User: The target is the Integron Cassette Protein Hfx-Cass5 domain-containing protein from Shewanella.

Target sequence: MEVIERVEILENNQLIVVLASGGDPSYQYIYREAAEVNWDNNLKAFKSPPPREWSHSDWFHHIIKVAKNCSINLSLNNETTWVNIPNNVKEQMLVCKNT

Starting nanobody, numbered sequentially along the chain: EVQLVESGGGLVQPGGSLRLSCAASGRTFSIDQMAWFRQAPGQEREFVAGINLLLDVELYADSVRGRFTNSRDNSKNTLYLQMNSLRAEDTAVYYCAAFELLTGRGSRDLDVSVYWGQGTLVTVSS

Predicted complex (target, then binder):
């Protein structure tokens, strides 16, 4: 179980998911399961590209699912911070509200 | 393929309680999120409550927060919605939905399959 420390939309519009543990060097191999999801060892985060057709919430769901497929179980807690994420986007990241 | 069957609807007085059930069958291990939606006559279907099974987090619509609670019985693949302090505006057909987020090997495409139940009617009236 990997605790998410922070979820952030960067100024360049990339989404990052920062891990409280600092992650593991093997996380760099996540790209094998999903093109365009990368591990950034300096940020200690999984990182999306800037969105094109997908929303930030789509990229968040994709990161969570791809990590799960790599046996990396991401979790949130009450200390997780949300940076540069409007509340409506955060809600879409937590649960699919629109179909 | 996933099948969902809702039950537990009925007629109840204002202030009363009901518990809805959503029984899932089929490829249930692939379900990433589950949610309740409702639709009153002449209205658009609206989100009521949901759970992200991968992150183990829940979200409630503002209109039901504090009155409705999701719960699960994993041994039965069943999602419950406990509805307390019911009001006339809660009258609707309640639908269970399940979401399967698909990701292909080496794929950048996000595919989502949504499965719906047939609904269960809740009527809140004096």
């Amino acid at each position: 179980m990997e605790v998410i420390e922070r979820v952030e939309i960067l100024e360049n519009n990339q989404l990052i998911v920062v891990l409280a543990s600092g992650g593991d060097p093997s996380y760099q191999y996540i790209y094998r399961e999903a093109a365009e999801v990368n591990w950034d060892n300096n940020l200690k985060a999984f990182k999306s590209p800037p969105p094109r057709e997908w929303s930030h919430s789509d990229w968040f769901h994709h990161i969570i699912k791809v990590a799960k497929n790599c046996s990396i179980n991401l979790s949130l807690n009450n200390e997780t911070t949300w940076v540069n994420i409007p509340n409506n986007v955060k809600e879409q990241m937590l649960v699919c509200k629109n179909t | 393929e996933v099948q969902l069957v809702e039950s537990g609807g009925g007629l109840v007085q204002p202030g009363g309680s009901l518990r809805l059930s959503c029984a899932a069958s089929g490829r249930t291990f692939s379900i990433d999120q589950m949610a309740w939606f409702r639709q009153a006559p002449g209205q658009e279907r609206e989100f009521v409550a949901g759970i992200n099974l991968l992150l183990d987090v829940e979200l409630y619509a503002d209109s039901v927060r504090g009155r409705f609670t999701n719960s699960r019985d994993n041994s039965k693949n069943t999602l419950y919605l406990q509805m307390n302090s019911l009001r006339a505006e809660d009258t609707a057909v309640y639908y269970c939905a399940a979401f399967e987020l698909l990701t292909g090997r080496g794929s950048r495409d996000l595919d989502v399959s949504v499965y719906w139940g047939q609904g269960t009617l809740v009527t809140v009236s004096s």

Advisor: Every structure here, and every verdict on whether binding rises, falls or holds, is computed rather than measured.

User: Does changing the binder with p.Gly106Met and p.Leu110Arg weaken or strengthen binding?

Advisor: Neither; predicted binding is about steady. In CDR3, Leu110 packs against target Trp54 and Asp58. Arginine keeps the Trp54 contact and forms a salt bridge with Asp58, while Met106 loses glycine's faint touch on target Ala35. The new charge pair brings no evident gain, so the starting sequence remains the working design.

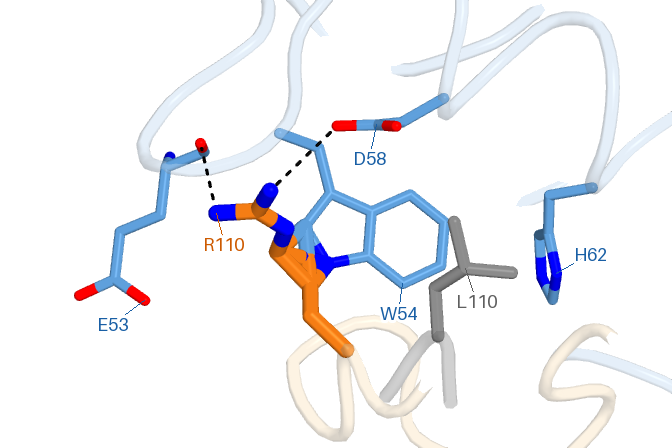
Close-up of p.Leu110Arg near target Trp54 and Asp58, with the old side chain gray, the new one orange and target residues blue. These views use one predicted model apiece and draw its polar contacts as dashes; the discussion ignores those that don't recur across predictions.

User: Are p.Val57Tyr and p.Glu58Tyr harmful or helpful?

Advisor: Very harmful, the prediction suggests. In CDR2, Val57 rests on target Leu94, and tyrosine reaches Leu76 as well. Tyr58 loses glutamate's slight contact with target Val95. The ring at 57 may be too bulky, though either change could be responsible.

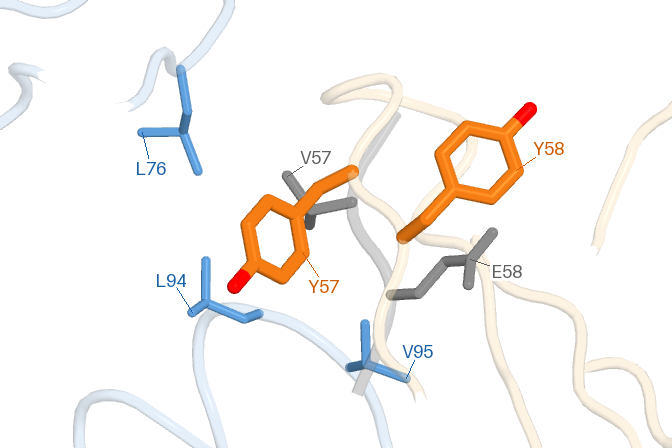
The changes p.Val57Tyr and p.Glu58Tyr beside target Leu76, Leu94 and Val95.

User: What is the net effect of p.Ile51Leu with p.Leu54Phe?

Advisor: A net loss in predicted binding. CDR2 residue 51 only grazes target Val95 either way. Phe54 keeps leucine's contacts with the target helix at Ile64 and Lys65 and adds Lys68, so the contacts don't explain the loss.

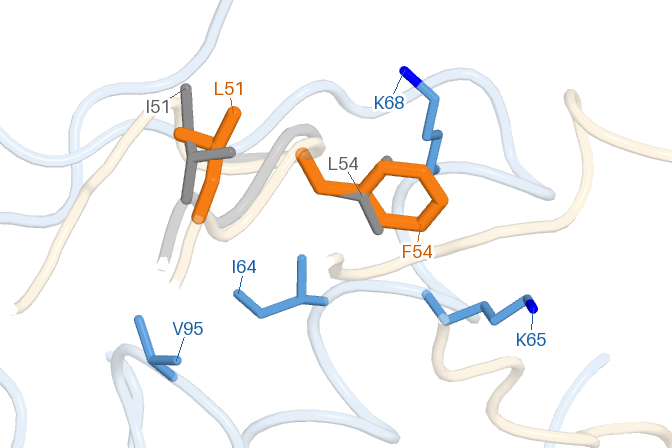
The changes p.Leu54Phe and p.Ile51Leu with target Ile64, Lys65, Lys68 and Val95.

User: Would I regret ordering p.Phe29Ser with p.Thr103Val?

Advisor: Not really; modelled binding is about unchanged. CDR1 residue 29 has no lasting target contact in either form. In CDR3, swapping threonine's hydroxyl for a methyl turns light touches on target His62, Lys65 and Val66 into packing, but the mutant gains too little to be kept.

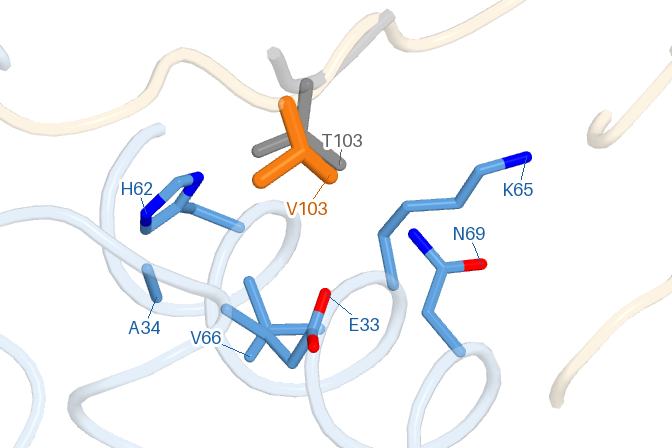
The change p.Thr103Val near target His62, Lys65 and Val66.

User: Can you tell me whether p.Asn52Ile with p.Leu55Val improves or worsens binding?

Advisor: It worsens predicted binding sharply. In the working design's CDR2, Asn52 hydrogen-bonds to the backbone of target Leu94, and Leu55 sits against target Phe60, Ile64 and Leu76. Isoleucine's side chain cannot make that bond, and valine has less reach. The mutant cannot be placed reliably on the target, so its contacts are unknown.

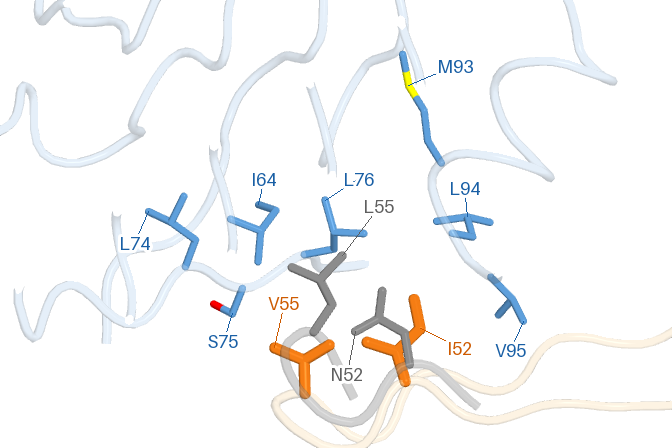
The changes p.Leu55Val and p.Asn52Ile, laid onto the working design's pose near target Ile64, Leu76 and Leu94.

User: I'm considering p.Gly104Lys with p.Ser107Arg. Does it bind better or worse than the working design?

Advisor: Neither; it is expected to be about the same. Lys104 brushes target Ala34, where glycine had no stable contact, and Arg107 loses serine's light touch on target Ala35. These CDR3 charges find no partner, and the working design stands.

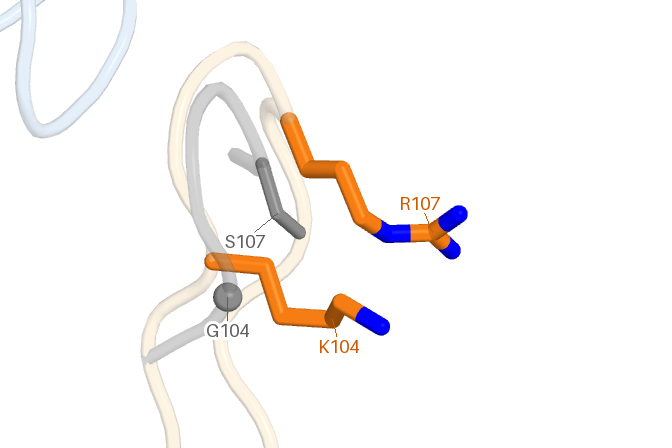
The changes p.Ser107Arg and p.Gly104Lys, with no target residue close enough to draw.

User: Do p.Glu58Tyr and p.Leu110Ile weaken or strengthen binding?

Advisor: They weaken it in the model. Tyr58 again loses the touch on target Val95. Ile110, branched nearer its backbone than leucine, keeps target Trp54 but loses Asp58. Both mutants carrying Tyr58 fare worse, though neither tests it alone.

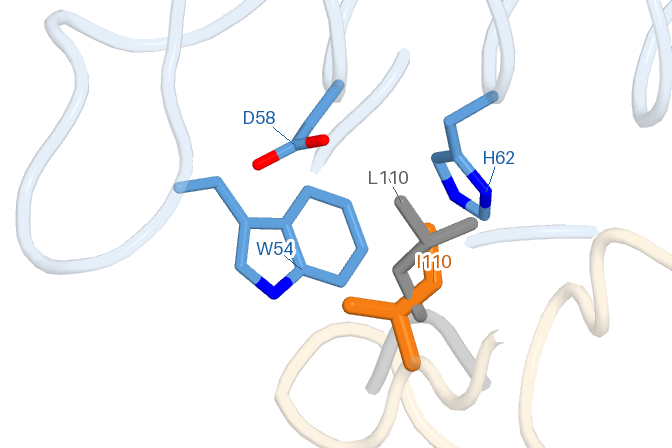
The change p.Leu110Ile near target Trp54, Asp58 and His62.

User: Is p.Leu55Val with p.Leu59Phe harmful or helpful?

Advisor: Very harmful, as predicted here. The shorter Val55 keeps target Phe60 and Leu76 but loses Ile64. Leu59, also in CDR2, lies against target Glu91, Val95 and Lys97; phenylalanine keeps only Val95 and picks up Thr99. The binder shifts, and its framework Phe37 and Phe47 lose target Lys97 and Val95 respectively. The leucines probably help seat it.

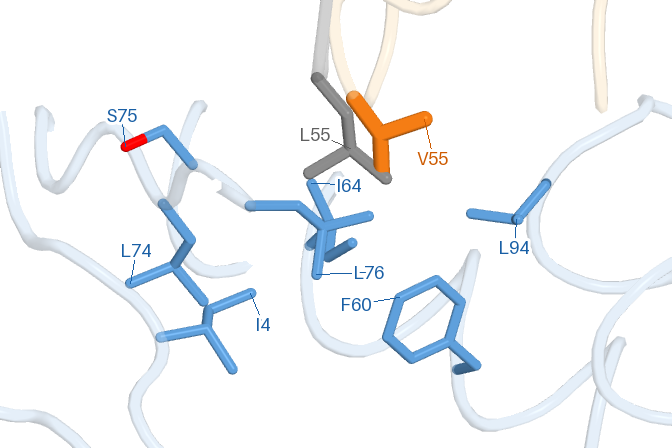
The change p.Leu55Val with target Phe60, Ile64 and Leu76.

User: What is the net effect of p.Gln33Ile with p.Phe99Ile?

Advisor: A large net loss in computed binding. Gln33 in CDR1 hydrogen-bonds to the backbone of target Cys96, which isoleucine's side chain cannot do. In CDR3, Ile99 keeps phenylalanine's contact with target Thr99 but loses Cys96. Framework contacts with target Lys97 and Thr99 also go, suggesting a looser hold on the target's tail.

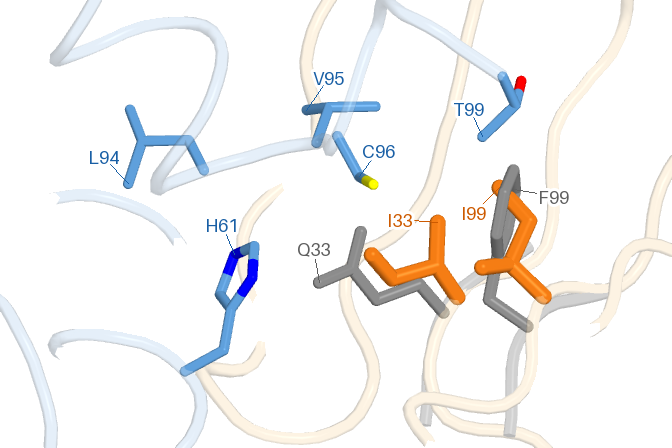
The changes p.Gln33Ile and p.Phe99Ile near target Val95, Cys96 and Thr99.

User: Is p.Phe99Lys with p.Val114Ala something I'd regret ordering?

Advisor: No, it improves predicted binding and becomes the working design. Lys99 trades phenylalanine's packing on target Cys96 and Thr99 for a hydrogen bond to the backbone of target Asn98. An amine plausibly suits the tail's exposed carbonyls. CDR3 residue 114 has no steady contact either way, but may contribute indirectly. Binder Ser107 also gains a hydrogen bond to target Arg52.

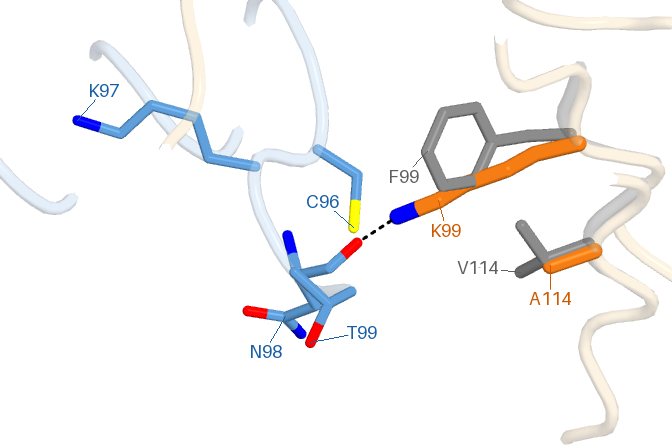
The changes p.Phe99Lys and p.Val114Ala with target Cys96 through Thr99.

User: Does p.Gln33Ile with p.Val57Ile improve or worsen binding?

Advisor: It greatly worsens modelled binding. Ile33 packs against target Val95 and Cys96 but again gives up the backbone hydrogen bond, which packing may not replace. Ile57 rests on target Leu94, as valine does.

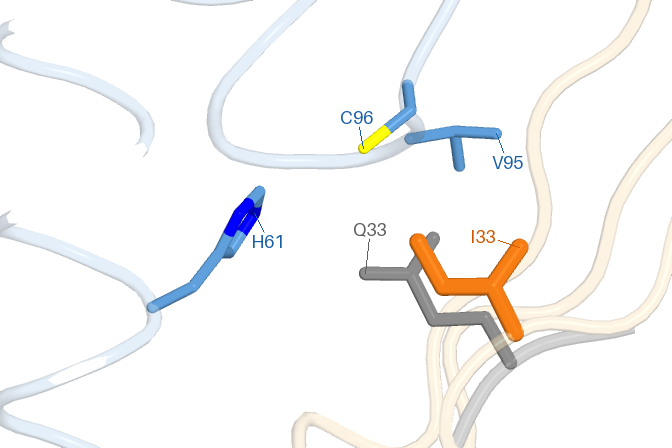
The change p.Gln33Ile near target His61, Val95 and Cys96.

User: If I order p.Val57Ile with p.Asp109Tyr, does it bind better or worse than the working design?

Advisor: Much worse, by prediction. Valine's packing on target Leu94 gives way to glancing contacts with Leu76, Leu94 and Val95. In CDR3, aspartate only grazes target Trp54, and tyrosine merely adds light touches on target Arg52 and Glu53.

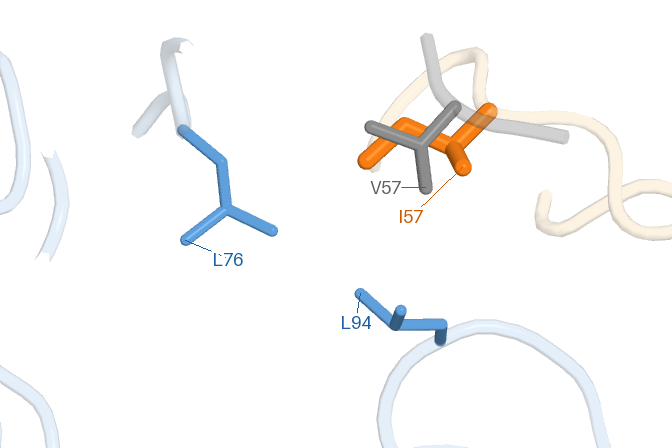
The change p.Val57Ile beside target Leu76 and Leu94.

User: Do p.Asp109Tyr and p.Val112Ile weaken or strengthen binding?

Advisor: They weaken predicted binding. Residue 109 still only skims target Trp54, and CDR3's Ile112 just reaches target Asp58, where valine had no stable contact. Binder Ser107 loses its bond to target Arg52, but the cause of the drop is unclear.

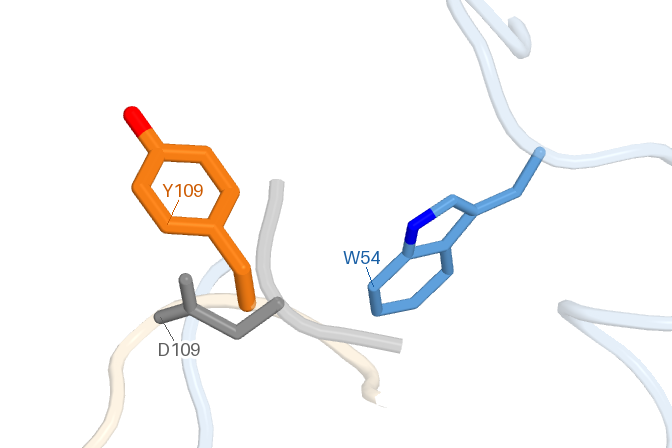
The change p.Asp109Tyr near target Trp54.

User: Is p.Val57Ile with p.Val112Ile harmful or helpful?

Advisor: Very harmful, the model indicates. Ile112 packs against target Asp58, but Ile57 again sits only loosely by target Leu94. Every mutant enlarging residue 57 drops steeply, whatever its partner change, suggesting there is little room beyond valine.

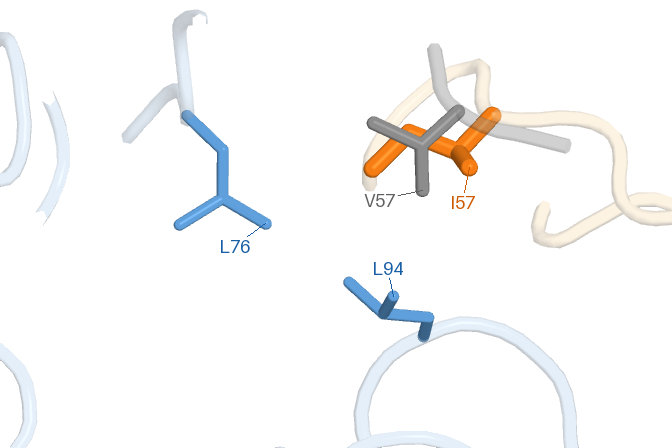
The change p.Val57Ile with target Leu76 and Leu94.

User: What is the net effect of p.Leu101Ile with p.Thr103Val?

Advisor: Essentially none on predicted binding. In CDR3, Leu101 packs on target His61; isoleucine adds packing and a backbone hydrogen bond with target Lys65. Val103 again settles against target His62, Lys65 and Val66. These added contacts don't pay off, and the working design stays.

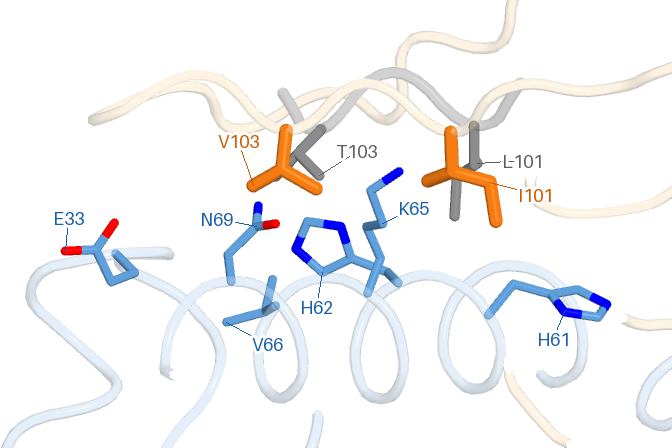
The changes p.Thr103Val and p.Leu101Ile near target His61, His62, Lys65 and Val66.

User: Would I regret ordering p.Leu101Ile with p.Val112Ile?

Advisor: No, computed binding improves, and both changes are kept. Ile101 again extends from target His61 to Lys65, and Ile112 gains light contact with target Asp58 and His61. Binder Thr103 now packs on target His62 and Lys65. CDR3 may fit this helix more snugly, though neither change earns the credit alone.

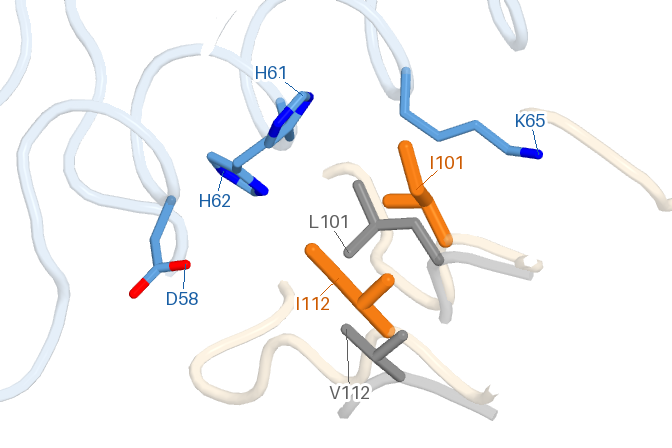
The changes p.Leu101Ile and p.Val112Ile with target Asp58, His61, His62 and Lys65.

User: Which design is best overall?

Advisor: That one, which carries p.Phe99Lys, p.Leu101Ile, p.Val112Ile and p.Val114Ala and is predicted to bind far better than the start.

Final sequence: EVQLVESGGGLVQPGGSLRLSCAASGRTFSIDQMAWFRQAPGQEREFVAGINLLLDVELYADSVRGRFTNSRDNSKNTLYLQMNSLRAEDTAVYYCAAKEILTGRGSRDLDISAYWGQGTLVTVSS

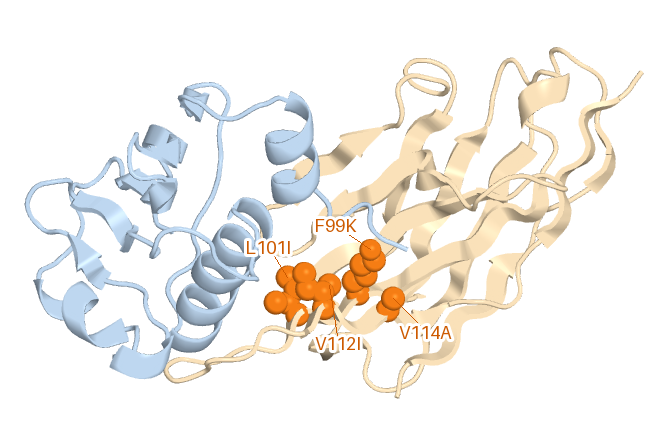
The final complex, with the target pale blue, the binder pale orange and side chains that differ from the start as orange spheres.

User: What does this target want from a binder?

Advisor: The predictions favor polar side chains that hydrogen-bond to the backbone near the target's tail: binder Asn52 to Leu94, Gln33 to Cys96, and Lys99 to Cys96 and Asn98. Framework aromatics Phe37, Phe47 and Trp116 pack along that tail.

They also favor modest aliphatic side chains in CDR2, with Leu54 and Leu55 around target Ile64, Val57 on target Leu94, and Leu59 on target Val95. Along the target helix, binder Asp32 forms a salt bridge with Lys65, Ile101 and Thr103 cover His61, His62 and Lys65, and Leu110 meets Asp58 and nearby Trp54.

They disfavor new aromatics in CDR2, enlarging residue 57, shortening residue 55, and isoleucine at 33 or 52, while extra positive charge at 104, 107 or 110 brings no evident benefit. Since all changes come in pairs, each single-position preference remains an inference.